# Recognition of a DUF3006 protein by a nanobody

The target was a DUF3006 domain-containing protein from *Shouchella clausii*.

Target sequence: MIIKAVIDRVEDGIATISIKDKGTEYEIEKSQLPTGAIVGDWLLVEIVGSKIGKIELDKDETIAVEKRIREKRARLNTNKSKYKK

Starting nanobody, numbered sequentially along the chain: QVQLQESGGGSVQAGGSLRLSCVASGSTRSIAVVDWYRQAPGKQRELVAGISKYGSTLYGDFVKGRFTISRDNAKNTVYLQMDSLKPEDTAVYYCAAFVLIRPGEVDAYWGHGTQVTVSS

This is the structural model for those sequences.
């Protein structure tokens, strides 16, 4: 079973993640997070029985957020389209 | 909800430096990006710099290496270091946070602005 969760905090090598609709929290080792994942990122979390399985970054959510930010910047900065990365 | 407070504005001679701060409070884990914008009287608002929660930065073309954006996650603060200031940099500087309200939904929250005045 795959659920969506968000990284709430990372302290002392422990990541706390929350299921978006339930307030349920899980504690996992920071090393279980996908490479580059930080607080506020959304994850796709596999649940096998009552245990956490595979954890991946929610790529579709990441792309959607980047697109929305790009759109909002464009509206706020009329005709200023050149951004350096 | 996110609240932003700018500080560090003021008056400086051309060639001088200022450091602006944007302190965030509230639901700060939901902030995806913080931008600095500026607006001078009679001009359009323009993007100065932005920084993502991952540390990726971008700058407006007019910055040309003179400004540096950075963040201190422990203090929920984003800084704009402004060096080699010119009279053309005179403006009100606003920080804006782009906040993920729900999956795929982003909204913007604004500070009140801080005045920067550069004398020739």
């Amino acid at each position: 079973m795959i659920i969506k969760a968000v990284i709430d905090r990372v302290e002392d090598g422990i990541a706390t993640i929350s299921i978006k609709d339930k307030g349920t929290e899980y504690e996992i080792e920071k090393s279980q997070l996908p490479t580059g994942a930080i607080v506020g990122d959304w994850l796709l979390v596999e649940i096998v029985g009552s245990k956490i399985g595979k954890i991946e970054l929610d790529k579709d959510e990441t792309i959607a957020v980047e697109k929305r930010i790009r759109e909002k910047r464009a509206r706020l900065n009329t005709n200023k389209s050149k951004y350096k990365k | 909800q996110v609240q932003l407070q700018e500080s560090g504005g003021g008056s400086v001679q051309a060639g001088g430096s200022l450091r602006l701060s944007c302190v965030a409070s509230g639901s700060t884990r939901s902030i995806a990006v913080v931008d600095w914008y500026r607006q001078a009287p009679g001009k359009q608002r323009e993007l100065v710099a932005g920084i993502s929660k991952y540390g990726s930065t971008l700058y407006g073309d007019f910055v040309k290496g003179r400004f540096t954006i950075s963040r201190d996650n422990a203090k929920n603060t984003v800084y704009l270091q402004m060096d080699s200031l010119k009279p053309e940099d005179t403006a009100v500087y606003y920080c804006a946070a782009f906040v993920l309200i729900r999956p795929g939904e982003v909204d913007a929250y604004w500070g009140h602005g801080t005045q920067v005045t550069v004398s020739s």

All structures and binding effects described here were computed, and only experiments could confirm them.

## 1. D35E/L58I

In the starting nanobody, D35 formed a salt bridge with target R73, while L58 lay against target R73 and Y83. The pair of mutations was computed to be strongly unfavorable, and the starting design remained the running best. No reliable pose emerged. Both mutations reshaped side chains beside R73, so crowding there was a possible cause.

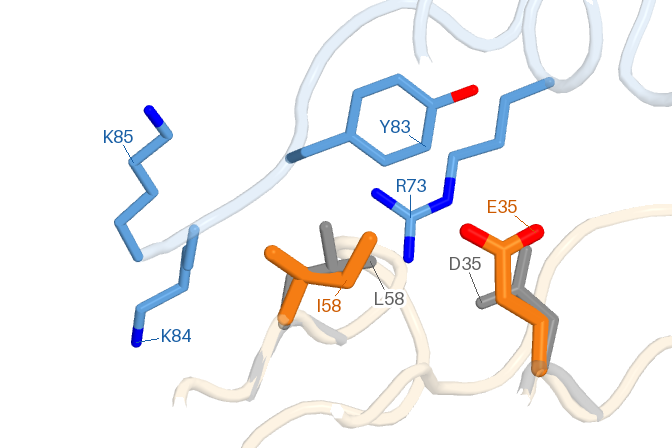
D35E/L58I laid onto the earlier pose near target R73 and Y83, with old side chains gray, new ones orange and target residues blue. Dashes in these pictures mark polar contacts in a single prediction; the description keeps to bonds found in a majority of the models.

## 2. D35E/K53N/R102Y

Binder D35 paired with target R73, and R102 grazed target E61. Binder K53 contacted target I38, hydrogen-bonded to the G40 backbone and formed a salt bridge with D41. Predicted affinity was far lower, with no dependable binding geometry. Both failed variants shared D35E, although asparagine at 53 also removed the charge that complemented D41.

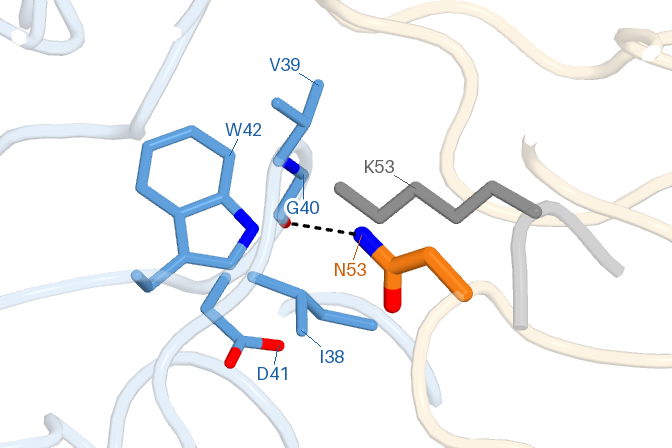
K53N near target I38, G40 and D41.

## 3. L100T

L100, in CDR3, rested on target W42 and V65. Threonine was predicted to stabilize the complex, and this variant became the running best. T100 kept the V65 contact, so the gain may have come from a shorter, more polar side chain fitting this space more comfortably.

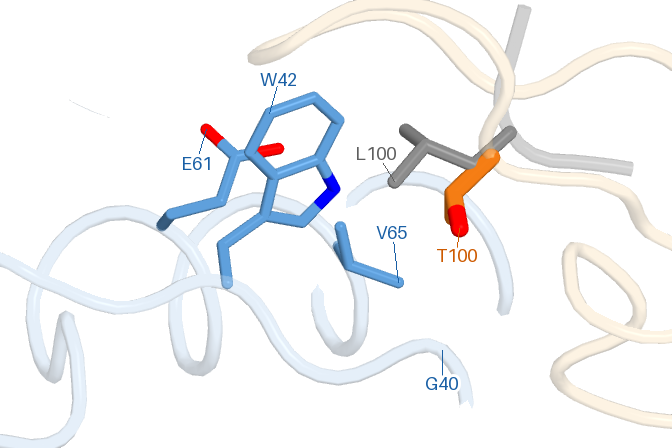
L100T near target W42 and V65.

## 4. A32V/K53R/A108V

Binder A32 only brushed target V65 and I69, K53 engaged target I38, G40 and D41, and A108 had no stable partner. The combination was computed to be favorable and became the running best. V32 now packed against V65 and I69, V108 reached target K72, and R53 kept the lysine's interactions while pressing on G40. Fuller packing probably outweighed a lost contact between binder P103 and target K20, although no mutation could be credited individually.

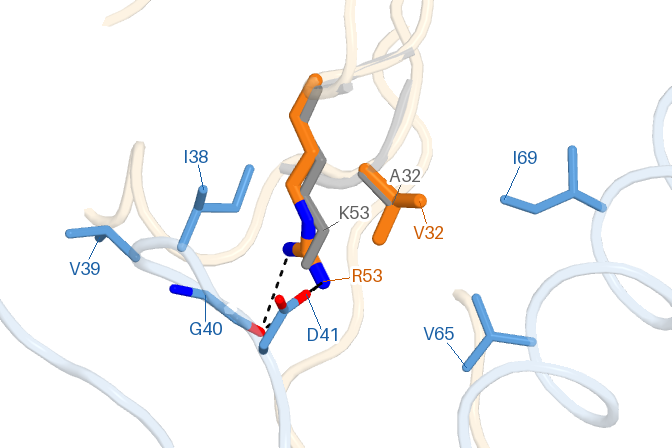
A32V and K53R near target G40, D41, V65 and I69.

## 5. R102E

R102, in CDR3, made only glancing contact with target E61. Reversing its charge left predicted affinity about the same, and the running best stood. E102 merely skimmed target K20, W42 and E61, suggesting a peripheral position.

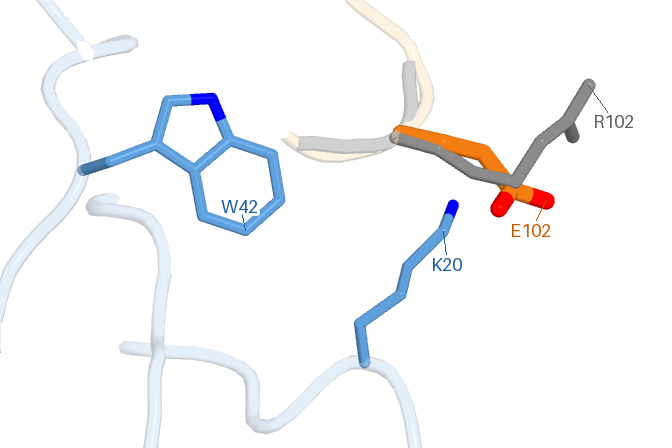
R102E near target K20 and W42.

## 6. P103V/V106W

Binder P103 sat against target K4 and W42. Binder V106 nestled among target V65, R68, I69 and K72, with its backbone hydrogen-bonded to K72. These mutations were predicted to destabilize the complex severely, and the variant could not be placed reliably. Tryptophan may have been too large for the site, or losing proline may have loosened CDR3.

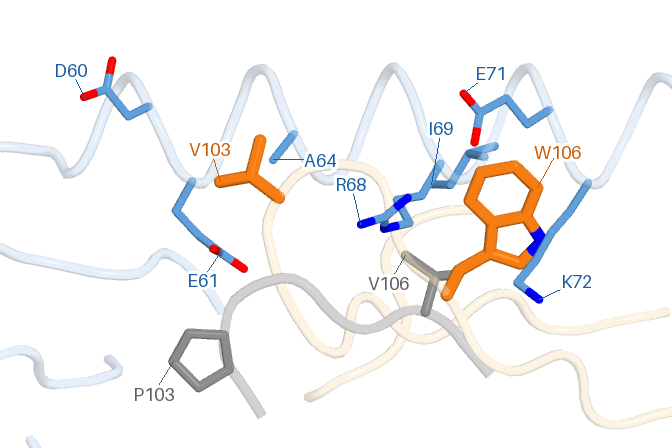
P103V/V106W laid onto the earlier pose near target E61, R68, I69 and K72.

## 7. L58K/I101L

Binder L58 leaned on target R73 and K85, while I101 brushed target W42. The computed effect was neutral, and the variant was set aside. K58 scarcely reached R73 and L101 had no lasting contact, so neither original contact seemed to contribute much.

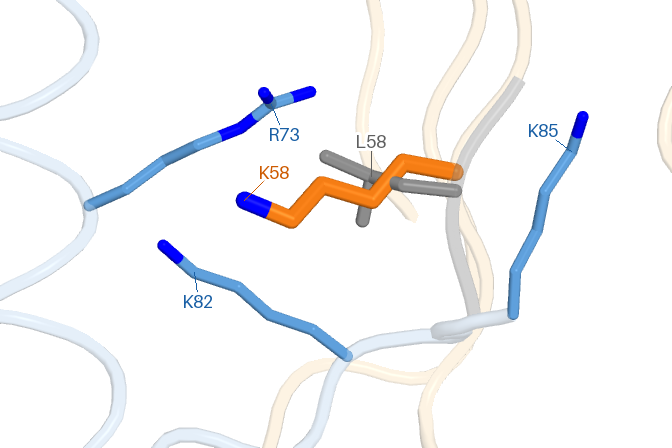
L58K near target R73 and K85.

## 8. S52N

S52, in CDR2, had no persistent contact with the target. With asparagine, predicted affinity was essentially unchanged, and the running best was retained. N52 likewise found no partner.

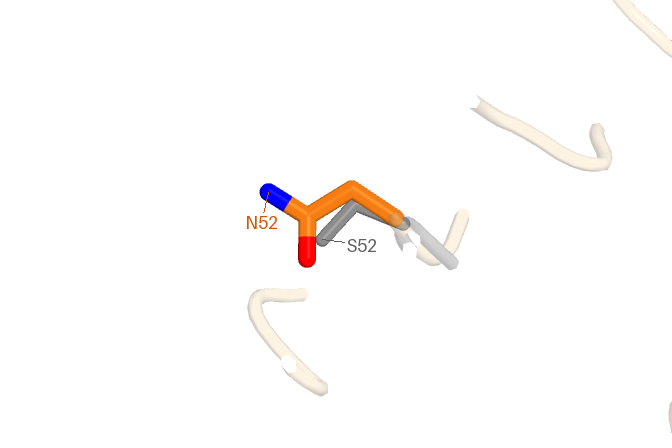
S52N, with no target residue close enough to be drawn.

## 9. Y54K/F98Q/P103K

Binder Y54 contacted target I38 and hydrogen-bonded to D41. Binder F98 covered target I69, K72, R73 and L76, and P103 rested on target K4 and W42. The variant was computed to be unfavorable.

K54 formed a salt bridge with D41, and Q98 kept I69 and K72 while hydrogen-bonding to the I69 backbone. However, Q98 gave up R73 and L76, and K103 only grazed target R68. Binder R53 lost its bonds to G40 and D41, and R29 its salt bridge with target D8. The new polar contacts apparently could not repay these losses.

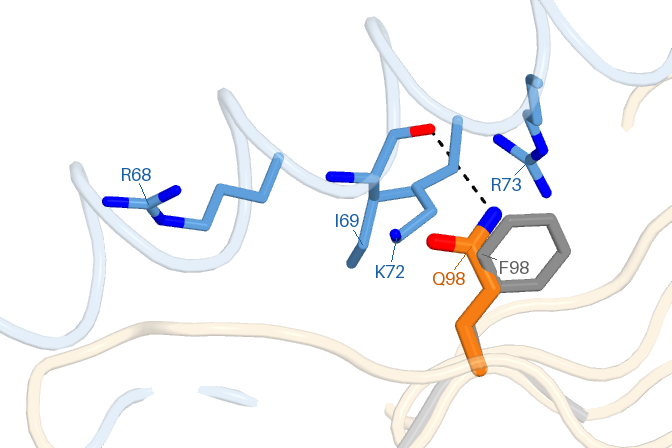
F98Q, with the old binder laid onto the new pose, near target I69, K72 and R73.

## 10. Y54Q/G104F

Binder Y54 engaged target I38 and D41, while the G104 backbone hydrogen-bonded to target E61 and R68. Predicted affinity was lower than that of the running best. F104 preserved those bonds and added packing with target K4, D60, E61 and A64, and binder R29 gained target V39. Q54, however, lost D41 and hardly touched I38. That loss, or strain from replacing a flexible glycine, may have outweighed the added surface.

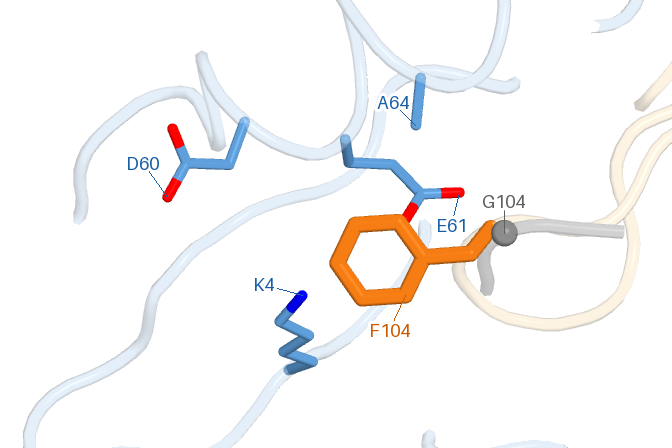
G104F near target K4, D60, E61 and A64.

## 11. D35N/G50N/G104V

Binder D35 paired with target R73, G50 lay just within reach of it, and G104 bonded through its backbone to target E61 and R68. This set was predicted to destabilize the complex greatly and yielded no trustworthy pose. Asparagine at 50 could have crowded R73, and branched valine could have distorted CDR3, but the causes were not separable.

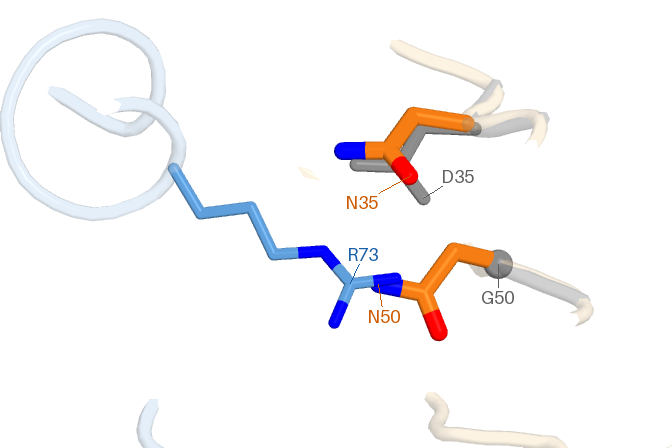
D35N and G50N laid onto the earlier pose near target R73.

## 12. T100R/I101V/G104D

In CDR3, T100 touched target V65, I101 brushed W42, and G104 made its backbone bonds to E61 and R68. Predicted affinity was much lower. R100 contacted W42 and V65 and formed a salt bridge with E61, D104 kept the backbone bonds, and V101 had no steady partner. Elsewhere, binder R29 lost its salt bridge with target D8, and R53 lost target G40. The larger side chains may have shifted the nanobody away from these contacts.

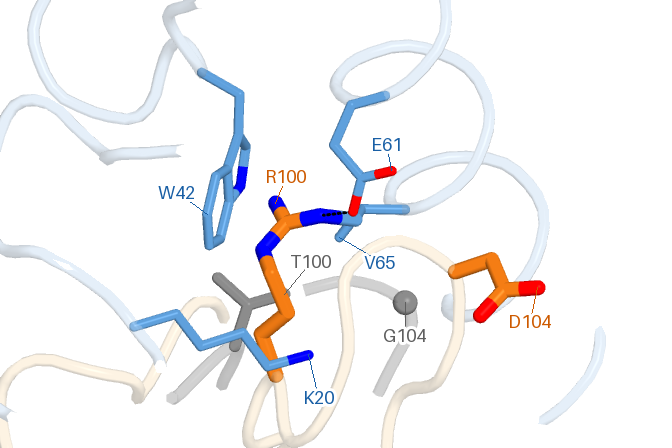
T100R and G104D near target W42, E61 and V65.

## 13. R53K/L58I/R102G

Binder R53 engaged target I38, G40 and D41, L58 lay on target R73 and K85, and R102 grazed target E61. The mutations were computed to be roughly neutral and were not carried forward. K53 kept the hydrogen bond and salt bridge, I58 contacted R73 and Y83, and G102 remained marginal, although binder P103 lost target W42. Tolerance of L58I here pointed toward D35E as the problem in the first variant.

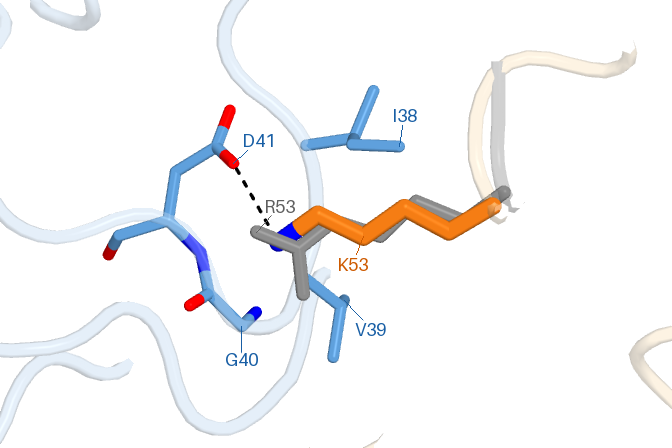
R53K near target I38, G40 and D41.

## 14. Y54K

Y54, in CDR2, lay against target I38 and hydrogen-bonded to D41. Lysine made no appreciable difference to predicted affinity, so tyrosine stayed. K54 retained I38 and formed a salt bridge with D41, while binder R53 gained a hydrogen bond to the target's V39 backbone. This made F98Q or P103K the likelier liability in variant 9.

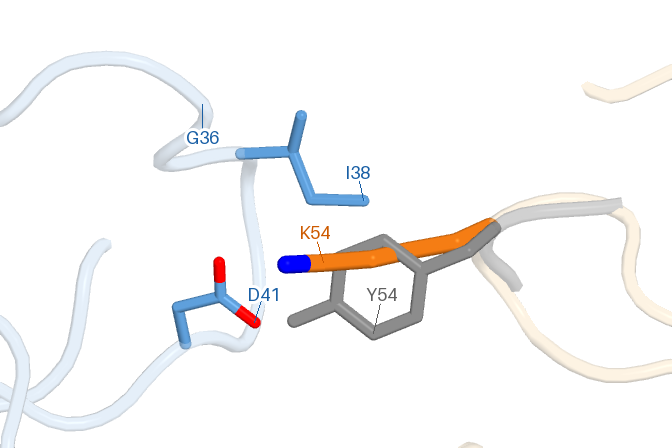
Y54K near target I38 and D41.

## 15. R102K

Binder R102 lay at the fringe of target E61. Predicted affinity held level with lysine, and the running best was unchanged. K102 was equally peripheral. Framework Q44 and R45 exchanged target T78 and L76 for K80 and Y83, a distant shift that the local contacts did not explain.

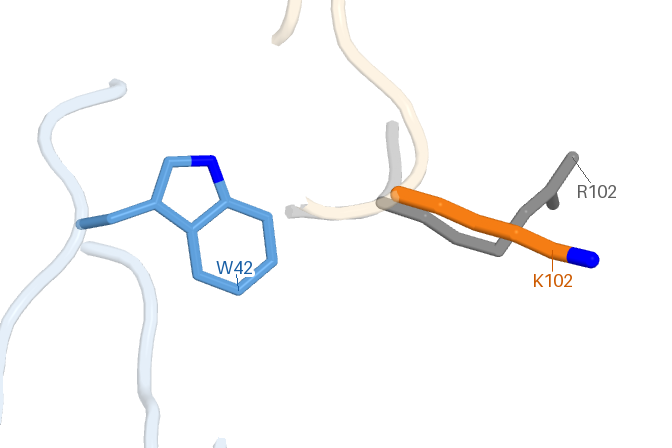
R102K near target W42.

## 16. V33W/D35G

In CDR1, V33 contacted target I69, and D35 formed the salt bridge with target R73. Together the mutations were predicted to stabilize the complex, giving a new running best. W33 spanned I69 and R73, while G35 made no steady contact. Glycine may have made room for the indole ring, which suits both an aliphatic side chain and an arginine, but neither mutation was tested alone.

Binder R29 moved its salt bridge from target D8 to E11, and the R29 and S30 backbones hydrogen-bonded to D8. Binder R45 and V106 lost packing with target L76 and V65, respectively.

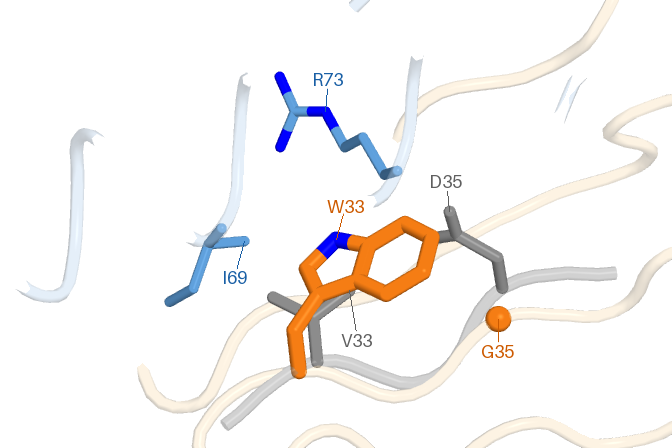
V33W/D35G near target I69 and R73.

## 17. T100P/V106P

Binder T100 now contacted target G40, W42 and V65 and hydrogen-bonded to W42. Binder V106 lay against target R68 and K72, with a backbone bond to K72. The prolines were computed to be highly unfavorable, and no convincing pose was found. Proline restricts the backbone and lacks threonine's hydroxyl, so CDR3 may have lost its binding shape.

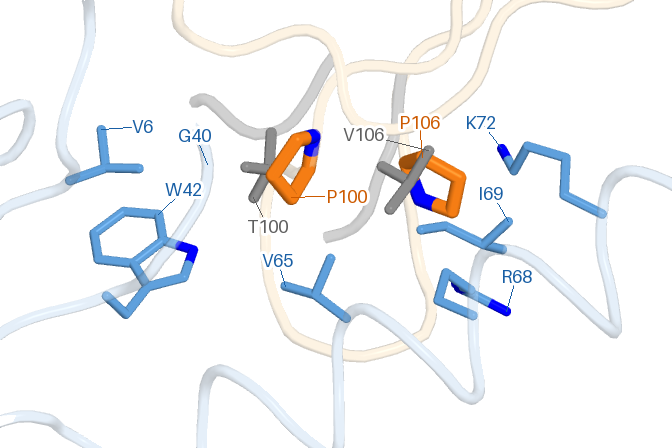
T100P/V106P laid onto the earlier pose near target W42, V65, R68 and K72.

## What the target favored

Variant 16 was the best overall, with far higher predicted affinity than the starting design and a confidently modelled interface. It carried A32V/V33W/D35G/K53R/L100T/A108V.

Final sequence: QVQLQESGGGSVQAGGSLRLSCVASGSTRSIVWVGWYRQAPGKQRELVAGISRYGSTLYGDFVKGRFTISRDNAKNTVYLQMDSLKPEDTAVYYCAAFVTIRPGEVDVYWGHGTQVTVSS

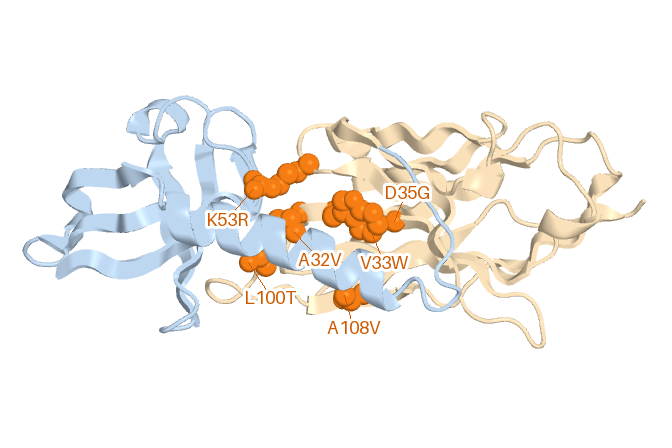
The final complex, with the target pale blue, the binder pale orange and side chains that differ from the start as orange spheres.

The predictions favored nonpolar coverage of the target's helical face from V65 to L76. Binder valines at 32, 106 and 108 and aromatic residues at 33 and 98 supplied it, with W33 accompanied by glycine at 35. Near target W42, they favored a small polar threonine at 100 and retention of P103 and G104.

Around this core, either arginine or lysine at binder position 53 complemented target D41, and tyrosine or lysine at 54 reached both I38 and D41. Binder R29 and S30 engaged target D8 and E11, while framework residues 44–47, 59 and 61 held the target's tail from N77 to K84. Binder positions 52, 58, 101 and 102 accepted substitutions without predicted gain.

The predictions argued against glutamate or asparagine at 35, glutamine at 98, added bulk at 100, 104 or 106, and proline at 100 or 106, although each was tested only alongside other mutations. A new salt bridge or extra surface did not improve predicted binding when established contacts were lost with it.